Q: The target is a DUF2007 domain-containing protein from Eubacteriales: MLFKTELTEVFTMAEMDKIIKTLSTKGIDAATKTIDLMSGGLFENRRSSGTFGMNAEASVVYKIYVKRADLEFAKSVLATI

The starting antibody Fv, numbered sequentially along each chain, is: VH: QVQLVQSGAEVKKPGASVKVSCKAFGYTFTDYFIHWVRQAPGQGLEWVGWIFGGYGYTNYAQKFQGRVTMTRDTSISTAYMELSRLRSDDTAVYYCARPKDYYWGLDIWGQGTMVTVSS VL: DIQMTQSPSSVSASVGDRVTIACRASESVIVRLNWYQQRPGKAPQLLIYAANRLQSGVPSRFSGSGSGTDFTLTINSLQPEDFATYYCQQDYGGTATFGGGTKLEIK

Co-folded model of the target and the binder:
Amino acid sequence: MLFKTELTEVFTMAEMDKIIKTLSTKGIDAATKTIDLMSGGLFENRRSSGTFGMNAEASVVYKIYVKRADLEFAKSVLATI
Amino acid sequence: QVQLVQSGAEVKKPGASVKVSCKAFGYTFTDYFIHWVRQAPGQGLEWVGWIFGGYGYTNYAQKFQGRVTMTRDTSISTAYMELSRLRSDDTAVYYCARPKDYYWGLDIWGQGTMVTVSS
Amino acid sequence: DIQMTQSPSSVSASVGDRVTIACRASESVIVRLNWYQQRPGKAPQLLIYAANRLQSGVPSRFSGSGSGTDFTLTINSLQPEDFATYYCQQDYGGTATFGGGTKLEIK
Repeated sequence: MLFKTELTEVFTMAEMDKIIKTLSTKGIDAATKTIDLMSGGLFENRRSSGTFGMNAEASVVYKIYVKRADLEFAKSVLATI
Repeated sequence: QVQLVQSGAEVKKPGASVKVSCKAFGYTFTDYFIHWVRQAPGQGLEWVGWIFGGYGYTNYAQKFQGRVTMTRDTSISTAYMELSRLRSDDTAVYYCARPKDYYWGLDIWGQGTMVTVSS
Repeated sequence: DIQMTQSPSSVSASVGDRVTIACRASESVIVRLNWYQQRPGKAPQLLIYAANRLQSGVPSRFSGSGSGTDFTLTINSLQPEDFATYYCQQDYGGTATFGGGTKLEIK
């Protein structure tokens, strides 16, 4: 994420959506990145030739990014939800 | 090495106040919350509240609202919990703990501070 | 406040057994559920966070499952060092509540 640092990661879309909405109400601009280790999402697996066909136990991960200047305030907002 | 070190045991009379300290080592204190959790002898864990090390925002369990005050001193990386109008049922070990992030998995715990309230 | 009901309150089992502990929330906490182990005289230690995420350094015989209101901690192949009390804890909505605990005694 250009000009942003990772705030947190969450494991459900519902939590990601709530965080983004809440941050927006506080004037904090956030970006997201989704990593889907189970299927055709952003899956960058290590299923190389040696692990072909192996099912990852990983779930979908949603990463949330904010500007470094917003990081501490965003953390305080997250603690309320 | 990340750790939380608490002040020593306290013995108090009913009606008094107690202030427990929790000093942080090995990480940036202002980036993290500190939670307080207590445990009466032979009983389960009870969440008291949290304070943010950075801005000092607080949130208290409803049961303690009006009797607990959490503060911090960023110059010495220390959080405090003060409980007033003590009763005998406030006798407990009081822990401070640091959460991971959005998910509060409390992964770093202080050693605990025994507070005894007796006549 | 979200109430957490933990069951059973105690369990006896043998080394090598599989043990399950249940935790129920009075309303949905999505996956905002953590599990702790507490040995006598010690501070609690985090085992599982976000319902099913294993904390670093915790043996893989521990696992968590569930979402919403119903959660389970499973210990596969019980070891002597697993004799402890186990607590669930929700952290949804800016507050927390612990379950009442489950004392695991090894026969």

A: All the structures and effects discussed here are computed predictions of the binding interface, not measurements.

Q: What happens with light V31I and light D91G?

A: This candidate is predicted to bind far better and becomes the best design so far. In CDR-L1, light Val31 rests against target Thr12, while the longer isoleucine meets target Glu15. Light position 91 makes no lasting target contact as either residue. Elsewhere, heavy Tyr102 gains a backbone hydrogen bond to target Thr8, and light Arg53 moves its hydrogen bond from target Ser59 to the Ala58 backbone. Neither mutation can be credited alone.

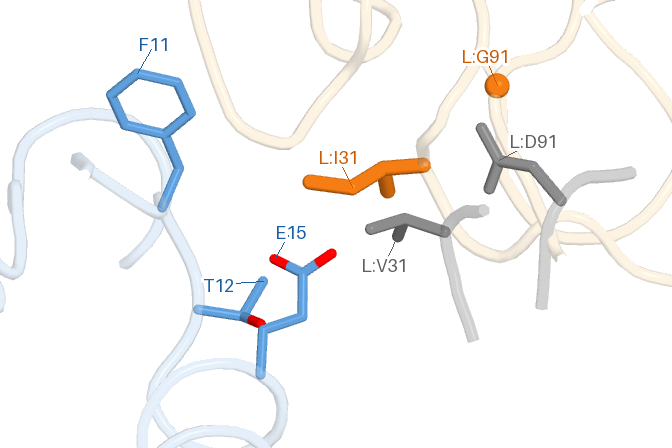
Light V31I and D91G are shown with target Phe11, Thr12 and Glu15, with old side chains gray, new ones orange and target residues blue. Only one of the repeated predictions is pictured each time, with dashes for its possible hydrogen bonds; the text follows the consensus of the predictions, so the two can differ.

Q: With those kept, what about heavy D101E and light R32P?

A: The predicted effect is strongly negative. Heavy Asp101 only grazes target Thr8 and Phe11, but light Arg32 hydrogen-bonds to the backbone of target Ile81. Proline cannot donate that bond and may distort CDR-L1, though the variant cannot be placed reliably enough to tell.

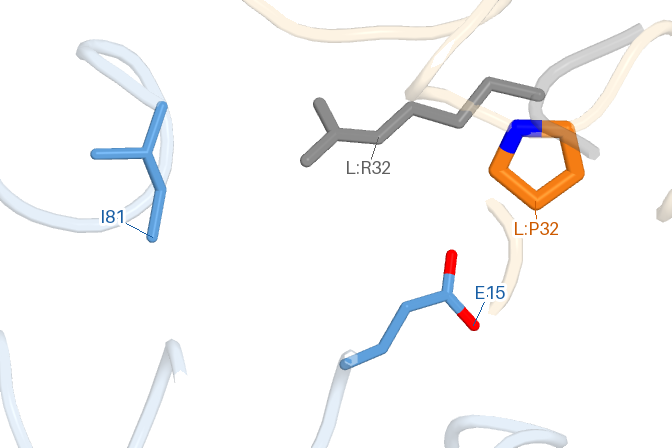
Light R32P is laid onto the earlier design's pose beside target Glu15 and Ile81.

Q: And light R32Y together with light Y49E?

A: The pair comes out far behind, with no dependable binding position. Replacing light Arg32 removes a positive charge near target Lys18, but also the side chain that bonds to target Ile81. Light Tyr49, a framework residue, lies against target Phe11, and a charged glutamate is probably a poor partner for that ring.

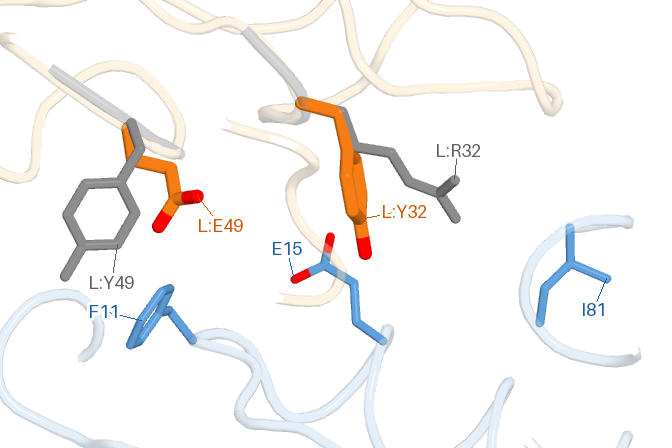
Light R32Y and Y49E are overlaid on the earlier pose with target Phe11, Glu15 and Ile81.

Q: How do heavy Y55W and light I31Y fare?

A: They are predicted to impair binding greatly. In CDR-H2, heavy Tyr55 touches target Glu72, Phe73 and Ser76 and hydrogen-bonds to the Phe73 backbone. Tryptophan bonds to Glu72 instead and loses Ser76. Light Tyr31 meets target Thr12, giving up isoleucine's contact with Glu15. Either larger ring may fit less well, but their effects cannot be separated.

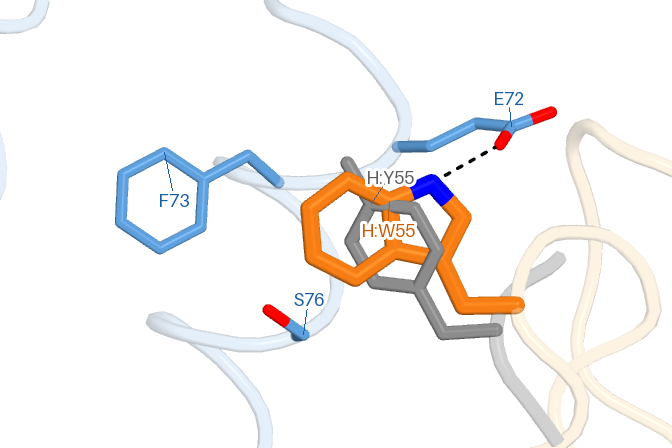
Heavy Y55W appears with target Glu72, Phe73 and Ser76.

Q: What do heavy Y102L and heavy Y103H do in CDR-H3?

A: They are predicted to improve binding, and both are carried forward. Heavy Tyr102 touches target Thr8, Val10, Glu15, Ile19 and Leu78, whereas leucine keeps only the hydrophobic contact with Leu78. Heavy His103 retains tyrosine's contacts with target Val10, Phe11 and Glu15, including the hydrogen bond to Glu15, but loses the bond to the Phe11 backbone.

These losses do not explain a gain. Changes elsewhere may contribute: light Arg32 no longer sits near the like charge of target Lys18, and light Arg53 settles against target Ala58.

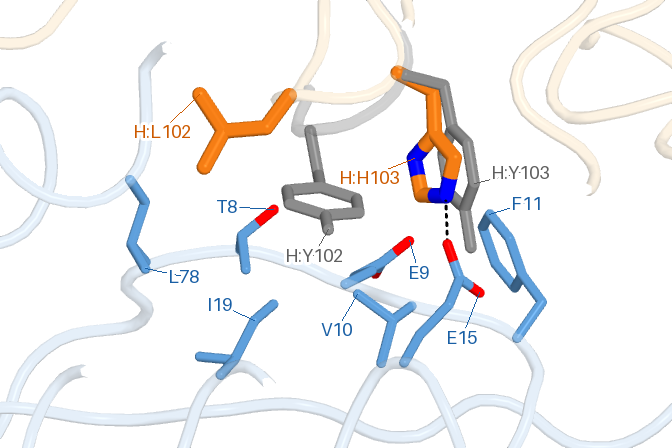
Heavy Y102L and Y103H are shown among target Thr8, Glu9, Val10, Phe11, Glu15, Ile19 and Leu78.

Q: From there, what about heavy D31E and heavy H103K?

A: This candidate is predicted to bind much worse. In CDR-H1, heavy Glu31 keeps aspartate's salt bridge to target Arg68 and backbone hydrogen bond to Lys75, and also reaches Leu71. Heavy Lys103 abandons histidine's place at target Val10, Phe11 and Glu15 to bond with Thr8. The antibody shifts, separating heavy Leu102 from target Leu78 and heavy Trp104 from target Ala79. Lysine looks the likelier cause, although it is not tested alone.

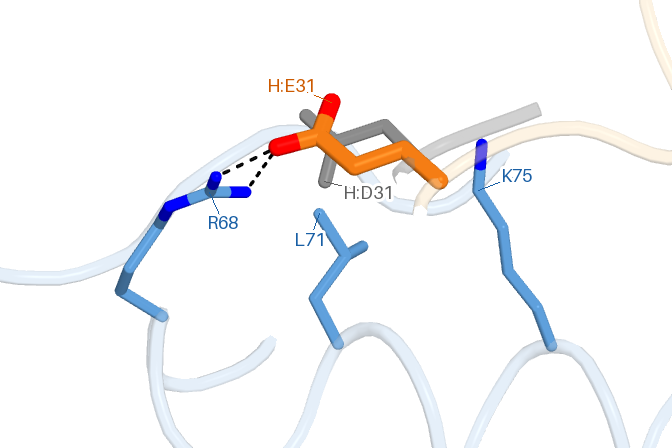
Heavy D31E is drawn with target Arg68, Leu71 and Lys75.

Q: What is the effect of light Y49W with light R53P?

A: The predicted effect is sharply negative, and the modelled complex is uncertain. Light Tyr49 and Arg53 both contact target Phe11, and the arginine also hydrogen-bonds to the backbone of target Ala58 and Val60. Proline would forfeit those bonds, while tryptophan might crowd Phe11.

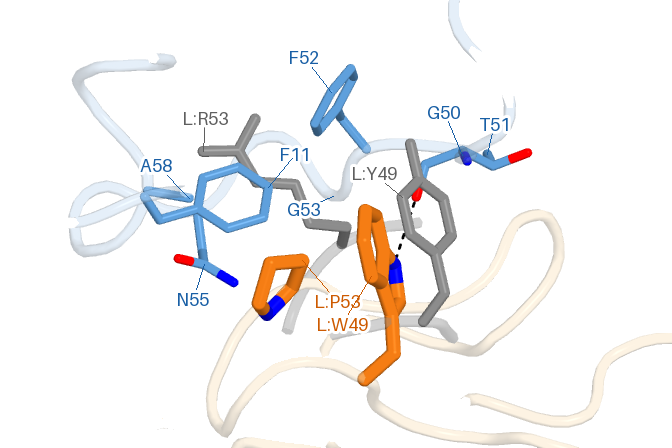
Light R53P and Y49W appear with target Phe11, Gly50, Thr51, Phe52, Gly53, Asn55 and Ala58.

Q: And heavy D101Y with light R53T?

A: These also come out far behind, without a trustworthy pose. Tyrosine removes the charge of heavy Asp101 near target Glu9, which might seem helpful. However, threonine is probably too short to reach target Phe11 and the backbone groups that light Arg53 engages.

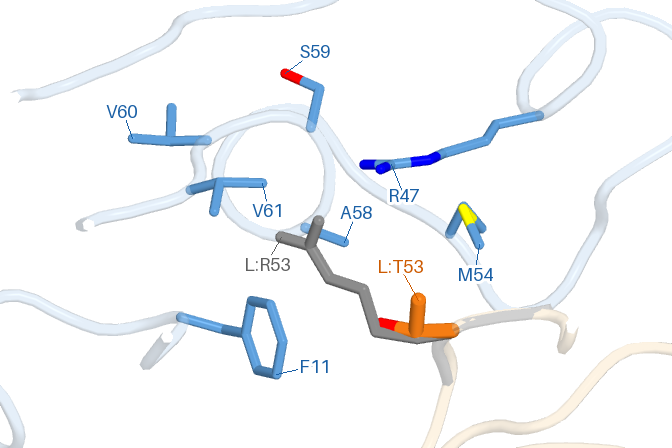
Light R53T is laid onto the earlier pose with target Phe11, Arg47, Met54, Ala58, Ser59, Val60 and Val61.

Q: What does heavy Y57D do by itself?

A: It comes out ahead and joins the best design so far. Heavy Tyr57, in CDR-H2, only brushes target Ser76, whereas aspartate forms a hydrogen bond with it. Heavy Phe52 gains a contact with that serine too. A short hydrogen-bond acceptor seems to suit this polar spot on the helix better than a loosely placed ring.

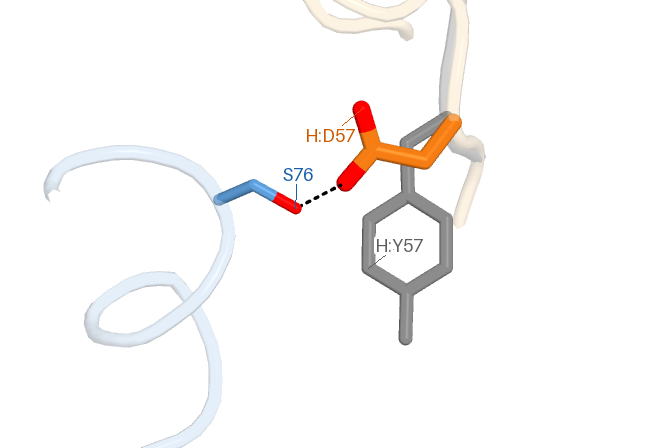
Heavy Y57D is shown beside target Ser76.

Q: How about adding heavy F33I and heavy L102M?

A: That candidate is predicted to bind worse. In CDR-H1, heavy Phe33 spans target Lys75 and Ala79, but isoleucine reaches only Ala79. Heavy Met102 leaves target Leu78 for Thr8, Val10 and Ile19, with a backbone hydrogen bond to Thr8. The new contacts apparently fail to make up for those lost along the helix.

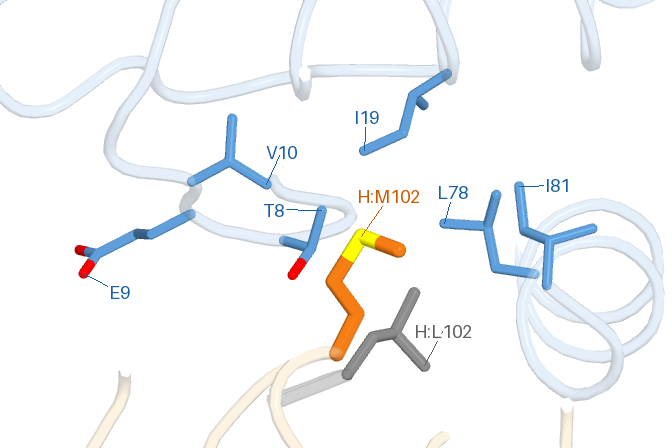
Heavy L102M is drawn among target Thr8, Glu9, Val10, Ile19, Leu78 and Ile81.

Q: What if heavy D57Y and light I31V restore the starting residues?

A: The predicted effect is negative. Heavy Tyr57 touches target Ser76 without aspartate's hydrogen bond. Light Ile31 now contacts target Phe11 and Glu15, while the shorter valine hardly reaches Glu15, although light Ile30 picks up that contact. This agrees with the preference for heavy Asp57 but leaves the separate value of light Ile31 open.

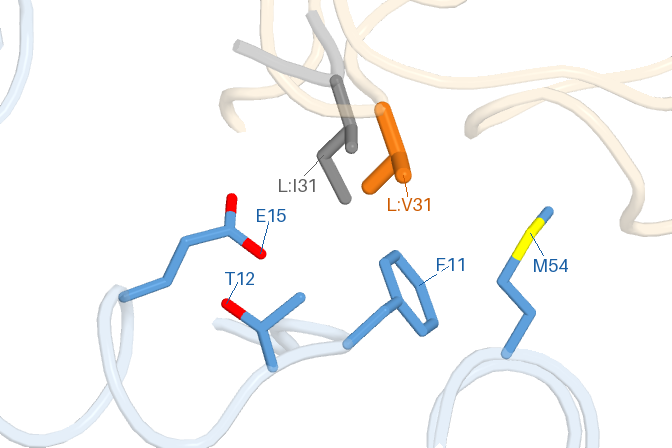
Light I31V appears with target Phe11, Thr12, Glu15 and Met54.

Q: What comes of heavy W104F and light G93F?

A: They are predicted to impair binding severely, and no reliable arrangement emerges. Heavy Trp104 rests on target Ala79, and light Gly93, in CDR-L3, skims target Thr80 and Ile81. A smaller ring may cover Ala79 less well, or there may be no room for phenylalanine at the target's C-terminus.

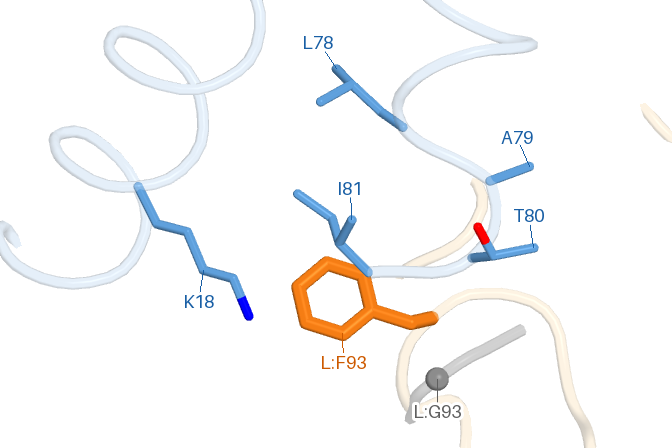
Light G93F is overlaid on the earlier pose with target Lys18, Leu78, Ala79, Thr80 and Ile81.

Q: And heavy D101Y, this time with light N52V?

A: The candidate comes out behind. Heavy Asp101 has only faint contact with target Thr8 and Glu9, while tyrosine lies against both and hydrogen-bonds to Glu6. Light position 52 stays at the fringe of target Ala58. Meanwhile, heavy Trp104 moves from target Ala79 to Glu9 and Val10, heavy Phe52 loses target Ser76, and light Ile31 loses target Glu15. This rearrangement may cost more than the tyrosine adds.

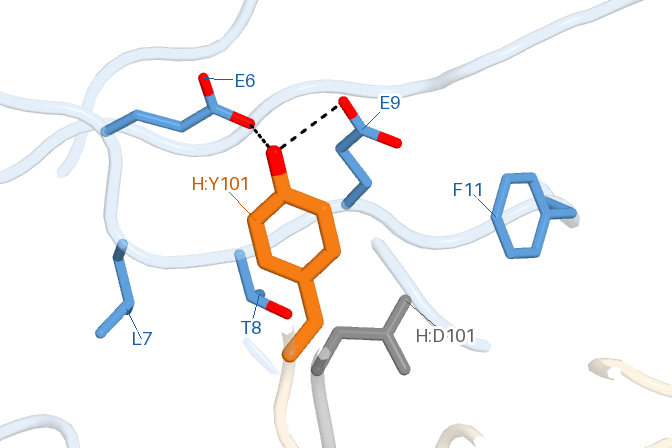
Heavy D101Y is shown with target Glu6, Leu7, Thr8, Glu9 and Phe11.

Q: How does light G94S do alone?

A: It is predicted to bind worse. Glycine and serine both make only glancing contact with target Ala79 and Thr80, so local contacts do not explain it. Light Arg32 does lose its hydrogen bond to the target Ile81 backbone, suggesting that glycine permits a CDR-L3 shape that supports this bond.

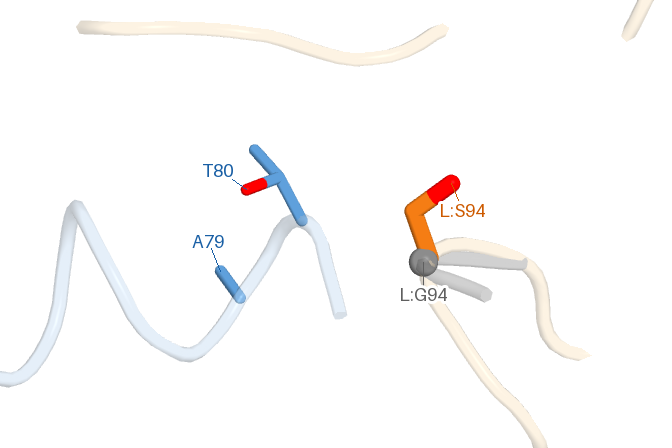
Light G94S is drawn beside target Ala79 and Thr80.

Q: What about heavy Y55N with heavy L102Y?

A: The predicted effect is large and negative. Heavy Asn55 hydrogen-bonds to target Ser76 but lacks tyrosine's contacts with Glu72 and Phe73. Heavy Tyr102 keeps target Leu78, adds Lys75 and Ala79, and bonds to the Lys75 backbone. However, heavy Asp31 loses its salt bridge to target Arg68, and heavy Phe33 and Phe52 lose target Lys75 and Ser76, respectively. The new bonds seem a poor trade for the wider fit along the helix.

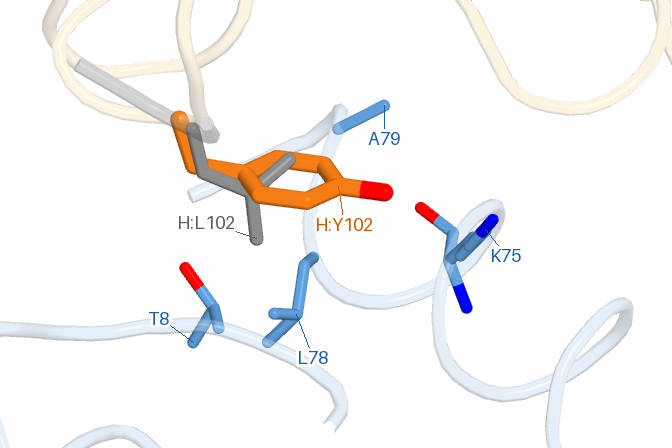
Heavy L102Y appears with target Thr8, Lys75, Leu78 and Ala79.

Q: What do heavy G54K and heavy H103V give?

A: They come out far behind, and the variant's placement is unclear. In the best design so far, heavy Gly54 scarcely meets target Glu72, and heavy His103 now only grazes target Phe11, so lost contacts explain little. Replacing a glycine or introducing a branched valine could alter loop shape.

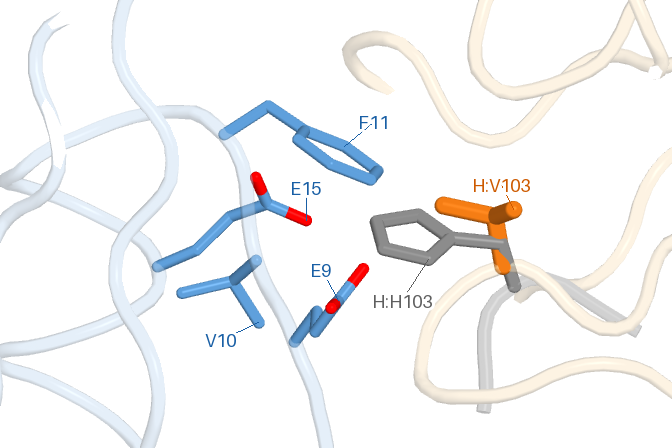
Heavy H103V is laid onto the earlier pose with target Glu9, Val10, Phe11 and Glu15.

Q: And heavy L102Y on its own?

A: It is predicted to bind far worse. Where leucine touches only target Leu78, tyrosine also reaches Thr8, Lys75 and Ala79 and bonds to the Lys75 backbone. Yet the salt bridge between heavy Asp31 and target Arg68 disappears again, and heavy Tyr55 loses target Ser76. In this background, the larger ring appears to disturb the neighboring loops' hold on the helix.

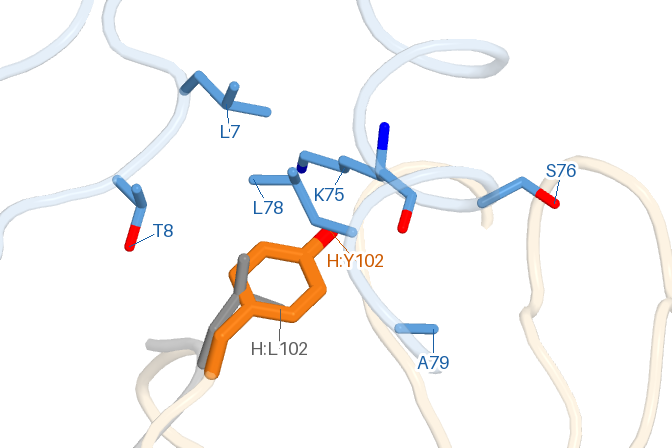
Heavy L102Y is shown among target Leu7, Thr8, Lys75, Ser76, Leu78 and Ala79.

Q: Which design is best overall?

A: It combines heavy Y57D, Y102L and Y103H with light V31I and D91G, and is predicted to bind far better than the start: VH: QVQLVQSGAEVKKPGASVKVSCKAFGYTFTDYFIHWVRQAPGQGLEWVGWIFGGYGDTNYAQKFQGRVTMTRDTSISTAYMELSRLRSDDTAVYYCARPKDLHWGLDIWGQGTMVTVSS VL: DIQMTQSPSSVSASVGDRVTIACRASESVIIRLNWYQQRPGKAPQLLIYAANRLQSGVPSRFSGSGSGTDFTLTINSLQPEDFATYYCQQGYGGTATFGGGTKLEIK

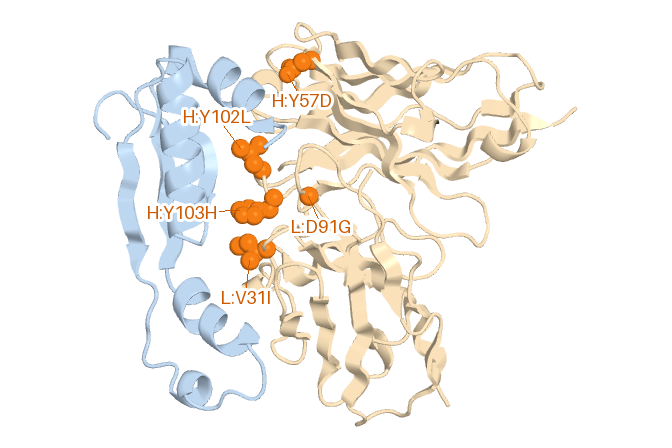
The whole final complex shows the target in pale blue and the binder in pale orange, with side chains that differ from the start as orange spheres.

Q: What does this target want from a binder?

A: Along the target helix from Arg68 to Ala79, the predictions favor aromatic cover from heavy Phe33, Trp50, Phe52, Tyr55 and Trp104. Short acidic side chains complete that surface, with heavy Asp31 pairing with target Arg68 and heavy Asp57 bonding to target Ser76. Heavy Leu102 gives target Leu78 a compact hydrophobic partner.

Around target Phe11, they favor nonpolar surface from light Ile31, Tyr49 and Ala50. They also favor long hydrogen-bond donors, light Arg53 and Arg32, for the target backbone at Ala58 and Ile81, respectively.

Single mutations support heavy Asp57, heavy Leu102 and light Gly94 most directly. Paired mutations suggest, less firmly, keeping heavy His103 and the light-chain arginines, and avoiding bulk at heavy Gly54 and light Gly93. The predictions repeatedly disfavor variants that gain contacts locally while giving up established ones along the helix.